Antibody variants against the HMA domain of the Escherichia coli zinc/cadmium/lead-transporting P-type ATPase

Target sequence: TRYSWKVSGMDCAACARKVENAVRQLAGVNQVQVLFATEKLVVDADNDIRAQVESALQKAGYSLR

Starting antibody Fv, with its heavy chain (HC) and light chain (LC) each numbered sequentially: VH: EVQLVQSGAEVKKPGASVKVSCKASGYTINDYIHHWVRQAPGQGLEWIGGINAQVGQAYYRRKFQGRVTMTADTSTSTVYMELSSLRSEDTAVYYCARNDYDTYSVYSYIAYWGQGTLVTVSS VL: DVQVTQSPSSLSASVGDRVTITCRSSQSIEDKLGDNYLSWYLHKPGKAPQLLIYDASKRASGVPDRFSGSGSGTDFTLTISSLQPEDFATYYCLQDKFTPYTFGQGTKVEIK

Modelled complex:
Amino acid sequence: TRYSWKVSGMDCAACARKVENAVRQLAGVNQVQVLFATEKLVVDADNDIRAQVESALQKAGYSLR
Amino acid sequence: EVQLVQSGAEVKKPGASVKVSCKASGYTINDYIHHWVRQAPGQGLEWIGGINAQVGQAYYRRKFQGRVTMTADTSTSTVYMELSSLRSEDTAVYYCARNDYDTYSVYSYIAYWGQGTLVTVSS
Amino acid sequence: DVQVTQSPSSLSASVGDRVTITCRSSQSIEDKLGDNYLSWYLHKPGKAPQLLIYDASKRASGVPDRFSGSGSGTDFTLTISSLQPEDFATYYCLQDKFTPYTFGQGTKVEIK
Repeated sequence: TRYSWKVSGMDCAACARKVENAVRQLAGVNQVQVLFATEKLVVDADNDIRAQVESALQKAGYSLR
Repeated sequence: EVQLVQSGAEVKKPGASVKVSCKASGYTINDYIHHWVRQAPGQGLEWIGGINAQVGQAYYRRKFQGRVTMTADTSTSTVYMELSSLRSEDTAVYYCARNDYDTYSVYSYIAYWGQGTLVTVSS
Repeated sequence: DVQVTQSPSSLSASVGDRVTITCRSSQSIEDKLGDNYLSWYLHKPGKAPQLLIYDASKRASGVPDRFSGSGSGTDFTLTISSLQPEDFATYYCLQDKFTPYTFGQGTKVEIK
């Protein structure tokens, strides 16, 4: 299932990399893509993992909007 | 063991294209970001761009936009860079590289490099 | 684009010398968690570049402890505490916080 969220605090290429890396490590994630120009995080995952994504991003210094 | 083995040296005329390959072993190419960097004679290192093989997304330094294409073939564990409309100033050694990740963080950095491919553009 | 300037452009040194190379970026490459997107590489003609330091100060696997990195924000330093024969090479810093990723112009370390 494909999920899409907006991410706060994404203001650099390294920021996008950290977001991708943090989410890619979560269980049940099949693909991760950050669309930097629109500040979107696109996740293909087995289940709705918004809570896990939000926790992982917070530890990396980011948040979902 | 991580290895990146590049294709051999090439001699091209102005206006031609070159496609350099970078065969990866010891890992799955979809799990890492690959980069291309070049060094012209007497010059420093210059980043050209990178590719995320998992989603097929490439991103390029603006000066190369429109002349460079980066691709990946998961079935052969190979990443490619093609540079078209070659000029004499494109003469350089071209390197492929792969990132790595810090064990306890989401920090990533360019870590492993291929041996380089000399591309010579002359009339 | 973020400009990255190395100093000096070249230096001559003897085996056993302490060598210091600096790298300055035109804007901060530190993030809010304190990571600095600055790496150091060693490069010899005919060879692949070799990673020495990442995140400004972390030594890559297999890199001798005579190599150390320091700095944050815009000012960074690579130090070789006791230069060895194999250390004569060109050194580059790289910022990869902002695209395009940019290398310093290089510092050539030559035998005196």

Every structure and binding outcome here is computed, not measured.

The first variant changes HC Gln54 to Glu and LC Tyr37 to Phe. The glutamine rests against target Gln31 and hydrogen-bonds to it through its backbone, while the tyrosine touches target Ala14. The predicted verdict is a large loss. The model cannot place this variant reliably, so contacts offer no explanation.

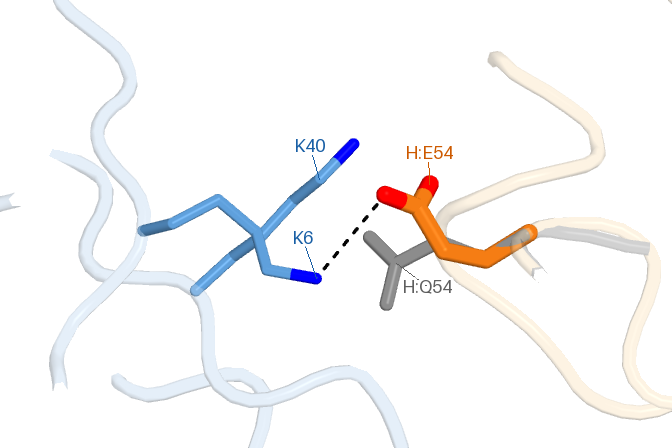
HC Gln54 to Glu, with the old binder laid onto the new pose, the old side chain gray, the new one orange, and target Lys6 and Lys40 blue. In every panel, a dashed line is a polar contact in that particular model; only those that persist from model to model count as bonds in the text.

Next come HC Tyr101 to Gln and LC Tyr101 to Trp. The HC tyrosine touches target Asn21 and hydrogen-bonds to target Arg24; the LC tyrosine hydrogen-bonds to target Arg17. Grafting these onto the current lead, still the starting design, greatly loosens its predicted grip. No trustworthy structure emerges, and neither mutation can be singled out.

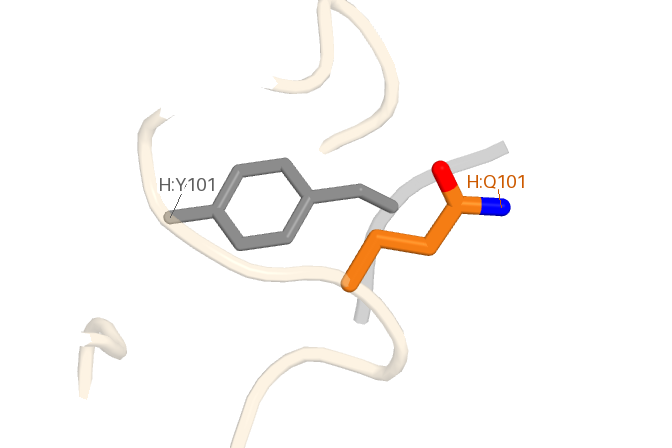
HC Tyr101 to Gln, with the old binder laid onto the new pose and no target residue near enough to draw.

HC Ser108 to Tyr is paired with LC Lys97 to Val. The serine hydrogen-bonds to target Arg17. The lysine lies against target Cys12 and Ala14, its backbone bonding to that of target Ala13 and Ala14. Predicted affinity sinks far below the current lead's. The binding geometry is again too uncertain to supply a reason.

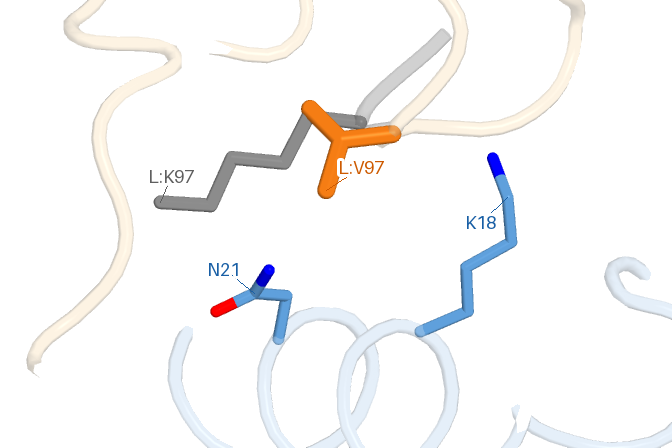
LC Lys97 to Val, with the old binder laid onto the new pose and target Lys18 and Asn21 drawn.

HC Asn99 to Glu and HC Tyr107 to Glu replace two CDR-H3 residues that have no stable target contact. With both, the binder is predicted to grip better, and it becomes the current lead. HC Glu99 forms a salt bridge with target Arg17, while HC Glu107 only grazes target Lys18 and Asn21. Neighboring contacts shift: HC Ile33 now touches target Arg17, and HC Ser108 stops bonding to it. Acidic side chains plausibly suit this positively charged stretch of helix, though the two mutations' contributions cannot be separated.

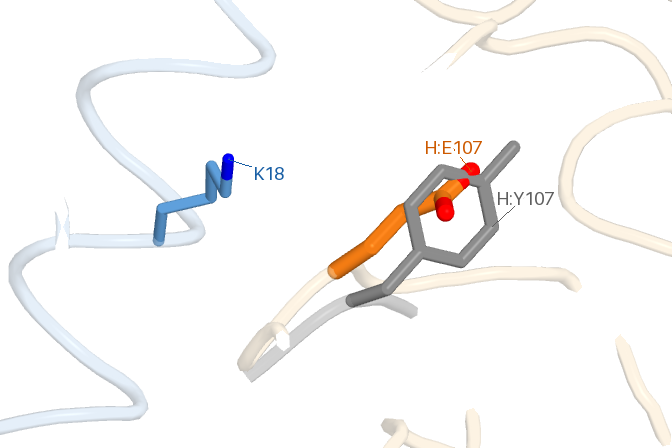
HC Tyr107 to Glu beside target Lys18.

HC Gln54 to Glu now accompanies LC Lys97 to Met. The glutamine hydrogen-bonds along the target strand from Asn30 to Val32, and the lysine contacts target Cys12 through Ala14. Against the current lead, computed binding is far worse. HC Glu54 gains a salt bridge to target Arg24 but loses the bond to target Asn30. LC Met97 keeps the backbone bonds but no longer nestles against target Ala14. The lost fit may outweigh the new charge pair.

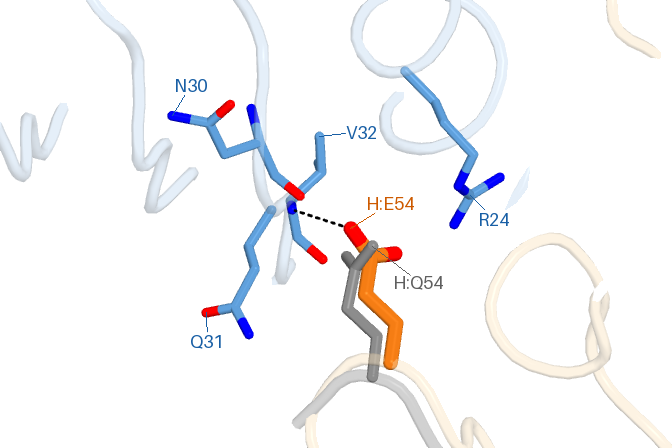
HC Gln54 to Glu with target Arg24, Asn30, Gln31 and Val32.

The next variant makes HC Ile33 to His and HC Val106 to Tyr. The isoleucine touches target Arg17, and the valine sits against target Lys18, Asn21 and Ala22. It is predicted to bind more tightly than the current lead, and both mutations carry forward. HC His33 touches and hydrogen-bonds to target Arg17 and Glu20, while HC Tyr106 keeps contact with target Asn21 and Ala22. Histidine offers polar partners that isoleucine cannot, which may contribute to the pair's gain.

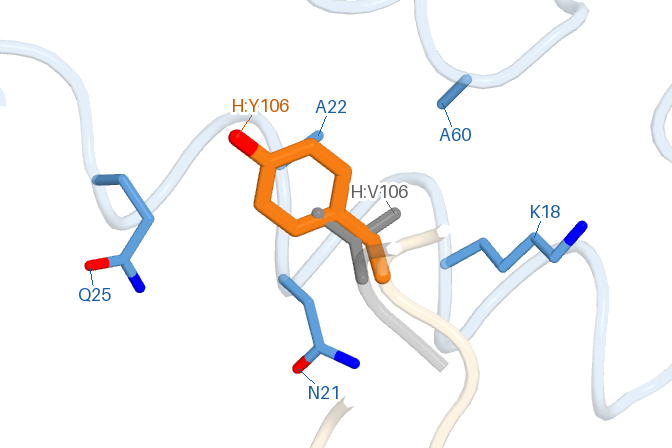
HC Val106 to Tyr with target Lys18, Asn21, Ala22, Gln25 and Ala60.

HC Asn52 to Asp comes with LC Thr99 to Trp. The asparagine only brushes target Glu20, Arg24 and Val32, and the threonine scarcely reaches target Ala13. The predicted verdict is a slight gain, making this the current lead. HC Asp52 forms a salt bridge with target Arg24, and LC Trp99 lies against target Ala13 and Phe36. The aspartate also sits near target Glu20, so repulsion may limit the benefit.

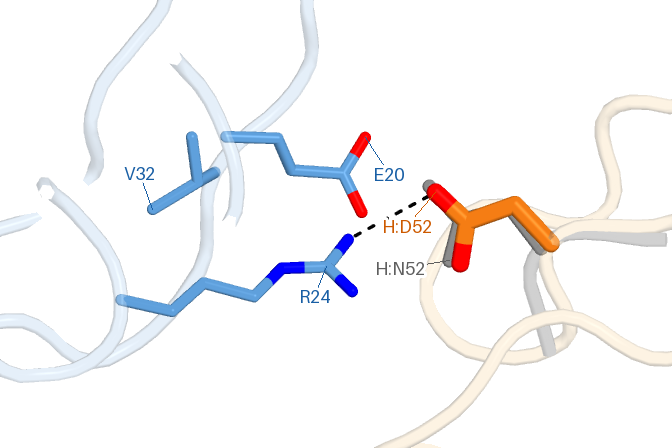
HC Asn52 to Asp with target Glu20, Arg24 and Val32.

HC Tyr101 to Ser and LC Phe98 to Val replace two aromatic residues. The tyrosine contacts target Asn21 and Gln25, hydrogen-bonding to the latter, and the phenylalanine touches target Cys12. Grafting them onto the current lead leaves its predicted grip about the same, and neither is kept. Both smaller residues make only glancing contact. New contacts elsewhere, including HC Tyr106 against target Ala60, may compensate.

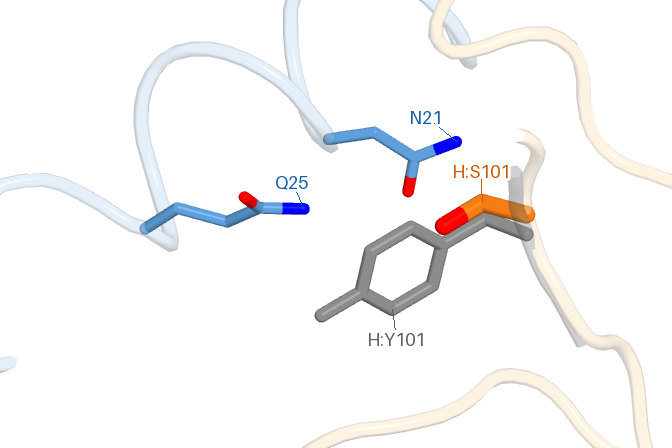
HC Tyr101 to Ser with target Asn21 and Gln25.

HC Gln54 to Glu is then combined with LC Trp99 to Glu. The glutamine now bonds to target Arg24, Gln31 and Val32, and the tryptophan touches target Ala13 and Phe36. Predicted affinity stays roughly level, so the current lead stands. HC Glu54 pairs with target Arg24 but approaches the like-charged target Glu20, effects that may cancel. LC Glu99 retains only target Ala13, suggesting that reaching target Phe36 is not essential.

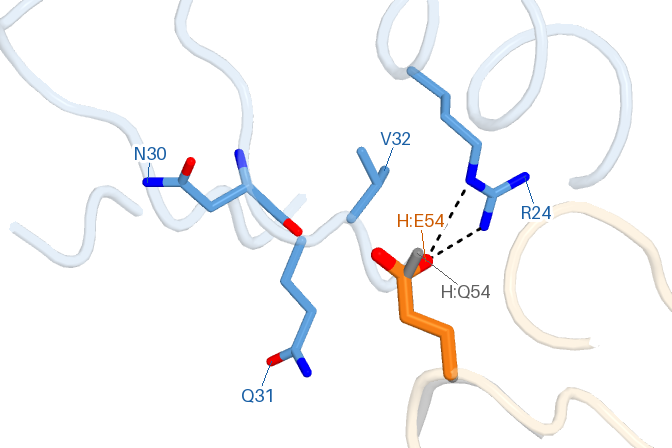
HC Gln54 to Glu alongside target Arg24, Asn30, Gln31 and Val32.

Another variant carries HC Glu99 to Tyr and LC Tyr101 to Val. The glutamate forms a salt bridge with target Arg17, while the LC tyrosine now just skims target Ala13 and Arg17. With these mutations, the modelled grip is far worse. HC Tyr99 touches target Arg17 without balancing its charge, and LC Val101 makes no lasting contact. The bridge from LC Asp31 to target Lys18 also disappears. Lost charge pairing is a likely cause, although the LC tyrosine may matter too.

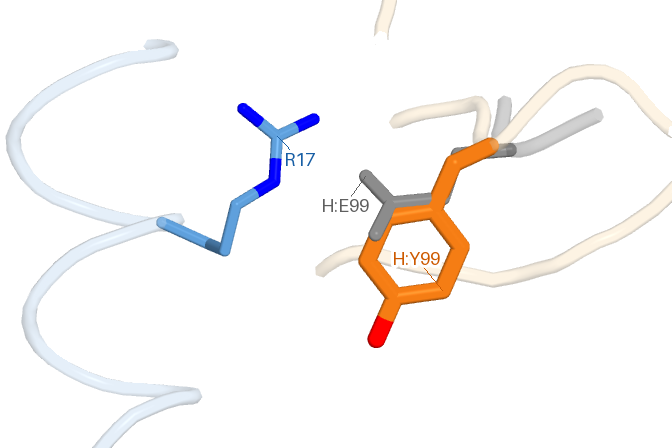
HC Glu99 to Tyr beside target Arg17.

HC Val55 to Tyr is tested with LC Trp99 to Val. The HC valine rests on target Gln33, and the tryptophan on target Ala13 and Phe36. Against the current lead, predicted binding is worse. HC Tyr55 touches target Val32 and Gln33, but HC Gln54 loses its backbone bond to target Gln31, and LC Val99 reaches only target Ala13. The bulky ring may disturb the fit along the target strand.

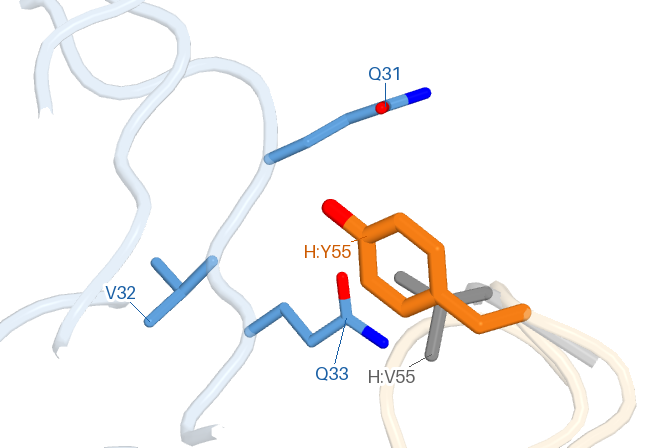
HC Val55 to Tyr with target Gln31, Val32 and Gln33.

HC Val55 to Thr and HC Ser108 to Glu alter residues that respectively touch target Gln33 and hydrogen-bond to target Asn21. This variant is expected to bind less tightly than the current lead. HC Thr55 shifts to target Gln31. HC Glu108 gives up the hydrogen bond and leans on target Arg17 without forming a salt bridge. Placing a charge at an interface without a well-positioned partner is costly, which may contribute here.

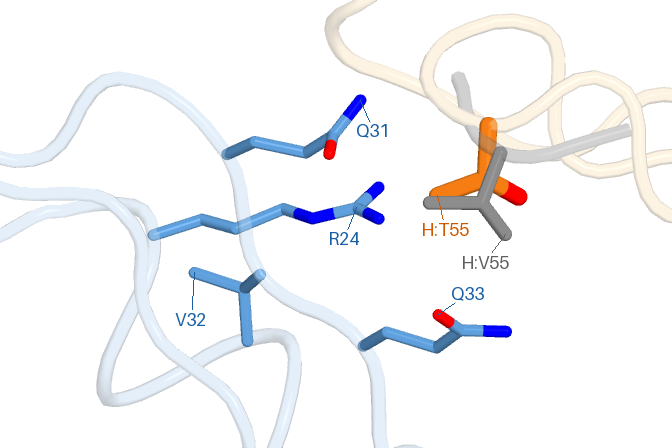
HC Val55 to Thr with target Arg24, Gln31, Val32 and Gln33.

HC Tyr101 to Val is joined by LC Lys32 to Ser. The tyrosine contacts target Asn21 and Gln25, and the lysine touches target Gly61 and bonds to its backbone. The predicted verdict is neutral, and the current lead stays. HC Val101 still touches target Asn21, while LC Ser32 has no stable contact. Both original side chains therefore seem dispensable.

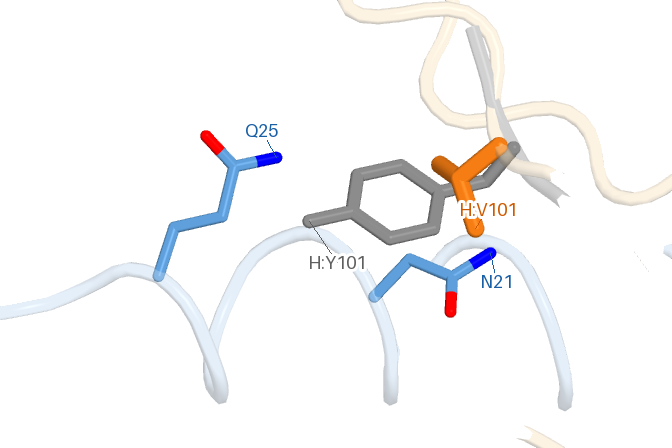
HC Tyr101 to Val with target Asn21 and Gln25.

HC His33 to Thr is paired with HC Gln54 to Glu. The histidine engages target Arg17 and Glu20, and the glutamine target Arg24, Gln31 and Val32. Grafting these onto the current lead greatly loosens its predicted grip. HC Thr33 keeps only a hydrogen bond to target Arg17, while HC Glu54 again bridges to target Arg24. Since that glutamate is tolerated alongside LC Trp99 to Glu, losing the histidine is the likelier cause, though it is not tested alone.

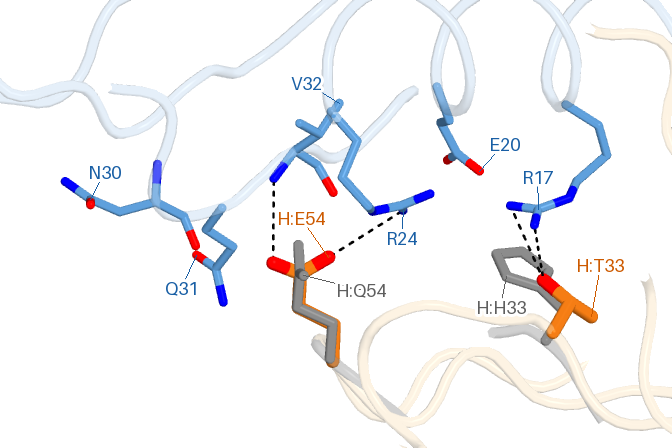
HC Gln54 to Glu and HC His33 to Thr with target Arg17, Glu20, Arg24 and Asn30 through Val32.

HC Asp52 to Thr comes with LC Trp99 to Val. The aspartate pairs with target Arg24 near target Glu20, and the tryptophan touches target Ala13 and Phe36. Predicted affinity falls below the current lead's. HC Thr52 makes no lasting contact, LC Val99 only brushes target Ala13, and HC Gln54 loses its backbone bond to target Gln31. The missing salt bridge may matter, but so may LC Val99, since both variants carrying it fare worse.

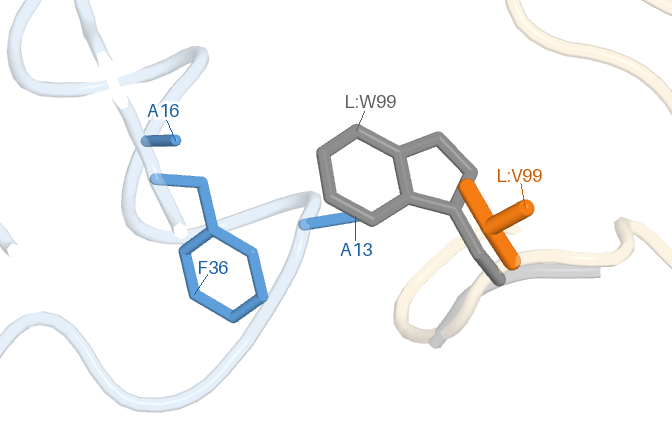
LC Trp99 to Val with target Ala13, Ala16 and Phe36.

The best design overall carries HC Ile33 to His, HC Asn52 to Asp, HC Asn99 to Glu, HC Val106 to Tyr, HC Tyr107 to Glu and LC Thr99 to Trp. Its interface is modelled with confidence, and its predicted binding is far better than the starting design's.

Its sequence: VH: EVQLVQSGAEVKKPGASVKVSCKASGYTINDYHHHWVRQAPGQGLEWIGGIDAQVGQAYYRRKFQGRVTMTADTSTSTVYMELSSLRSEDTAVYYCAREDYDTYSYESYIAYWGQGTLVTVSS VL: DVQVTQSPSSLSASVGDRVTITCRSSQSIEDKLGDNYLSWYLHKPGKAPQLLIYDASKRASGVPDRFSGSGSGTDFTLTISSLQPEDFATYYCLQDKFWPYTFGQGTKVEIK

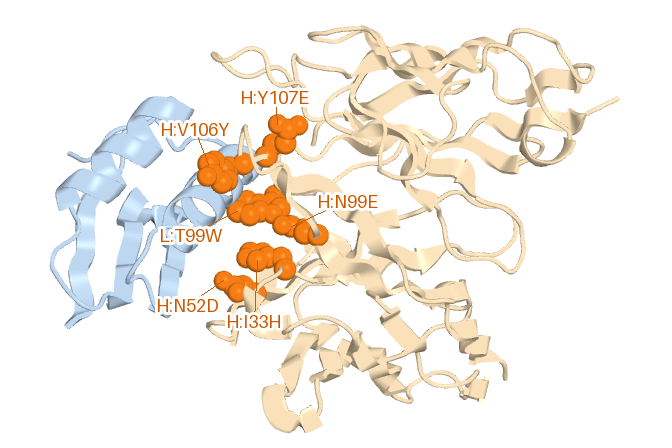
The whole final complex, with the target pale blue, the binder pale orange and the side chains that differ from the start as orange spheres.

The predictions favor a binder that complements the charged face of the target helix. That means glutamate at HC 99 for target Arg17, aspartate at HC 52 for target Arg24, and histidine at HC 33 to span target Arg17 and Glu20. LC Asp31 and LC Asp35, never varied, pair with target Lys18. Around these charges, the favored design sets HC Tyr106 against the helix, HC Gln54 and a compact HC Val55 along the target strand, and LC Lys97 against target Cys12 through Ala14. Tryptophan at LC 99 covers target Ala13, though glutamate appears tolerated there.

HC 101, LC 32 and LC 98 seem to accept smaller side chains. The predictions disfavor variants that remove the histidine or the paired acids, enlarge HC Ser108, put valine at LC 99, or replace HC Val55, LC Lys97 or LC Tyr101. Extra negative charge is not enough by itself, as no variant with HC Glu54 improves predicted binding. Because all mutations come in pairs, each preference for a single position remains an inference.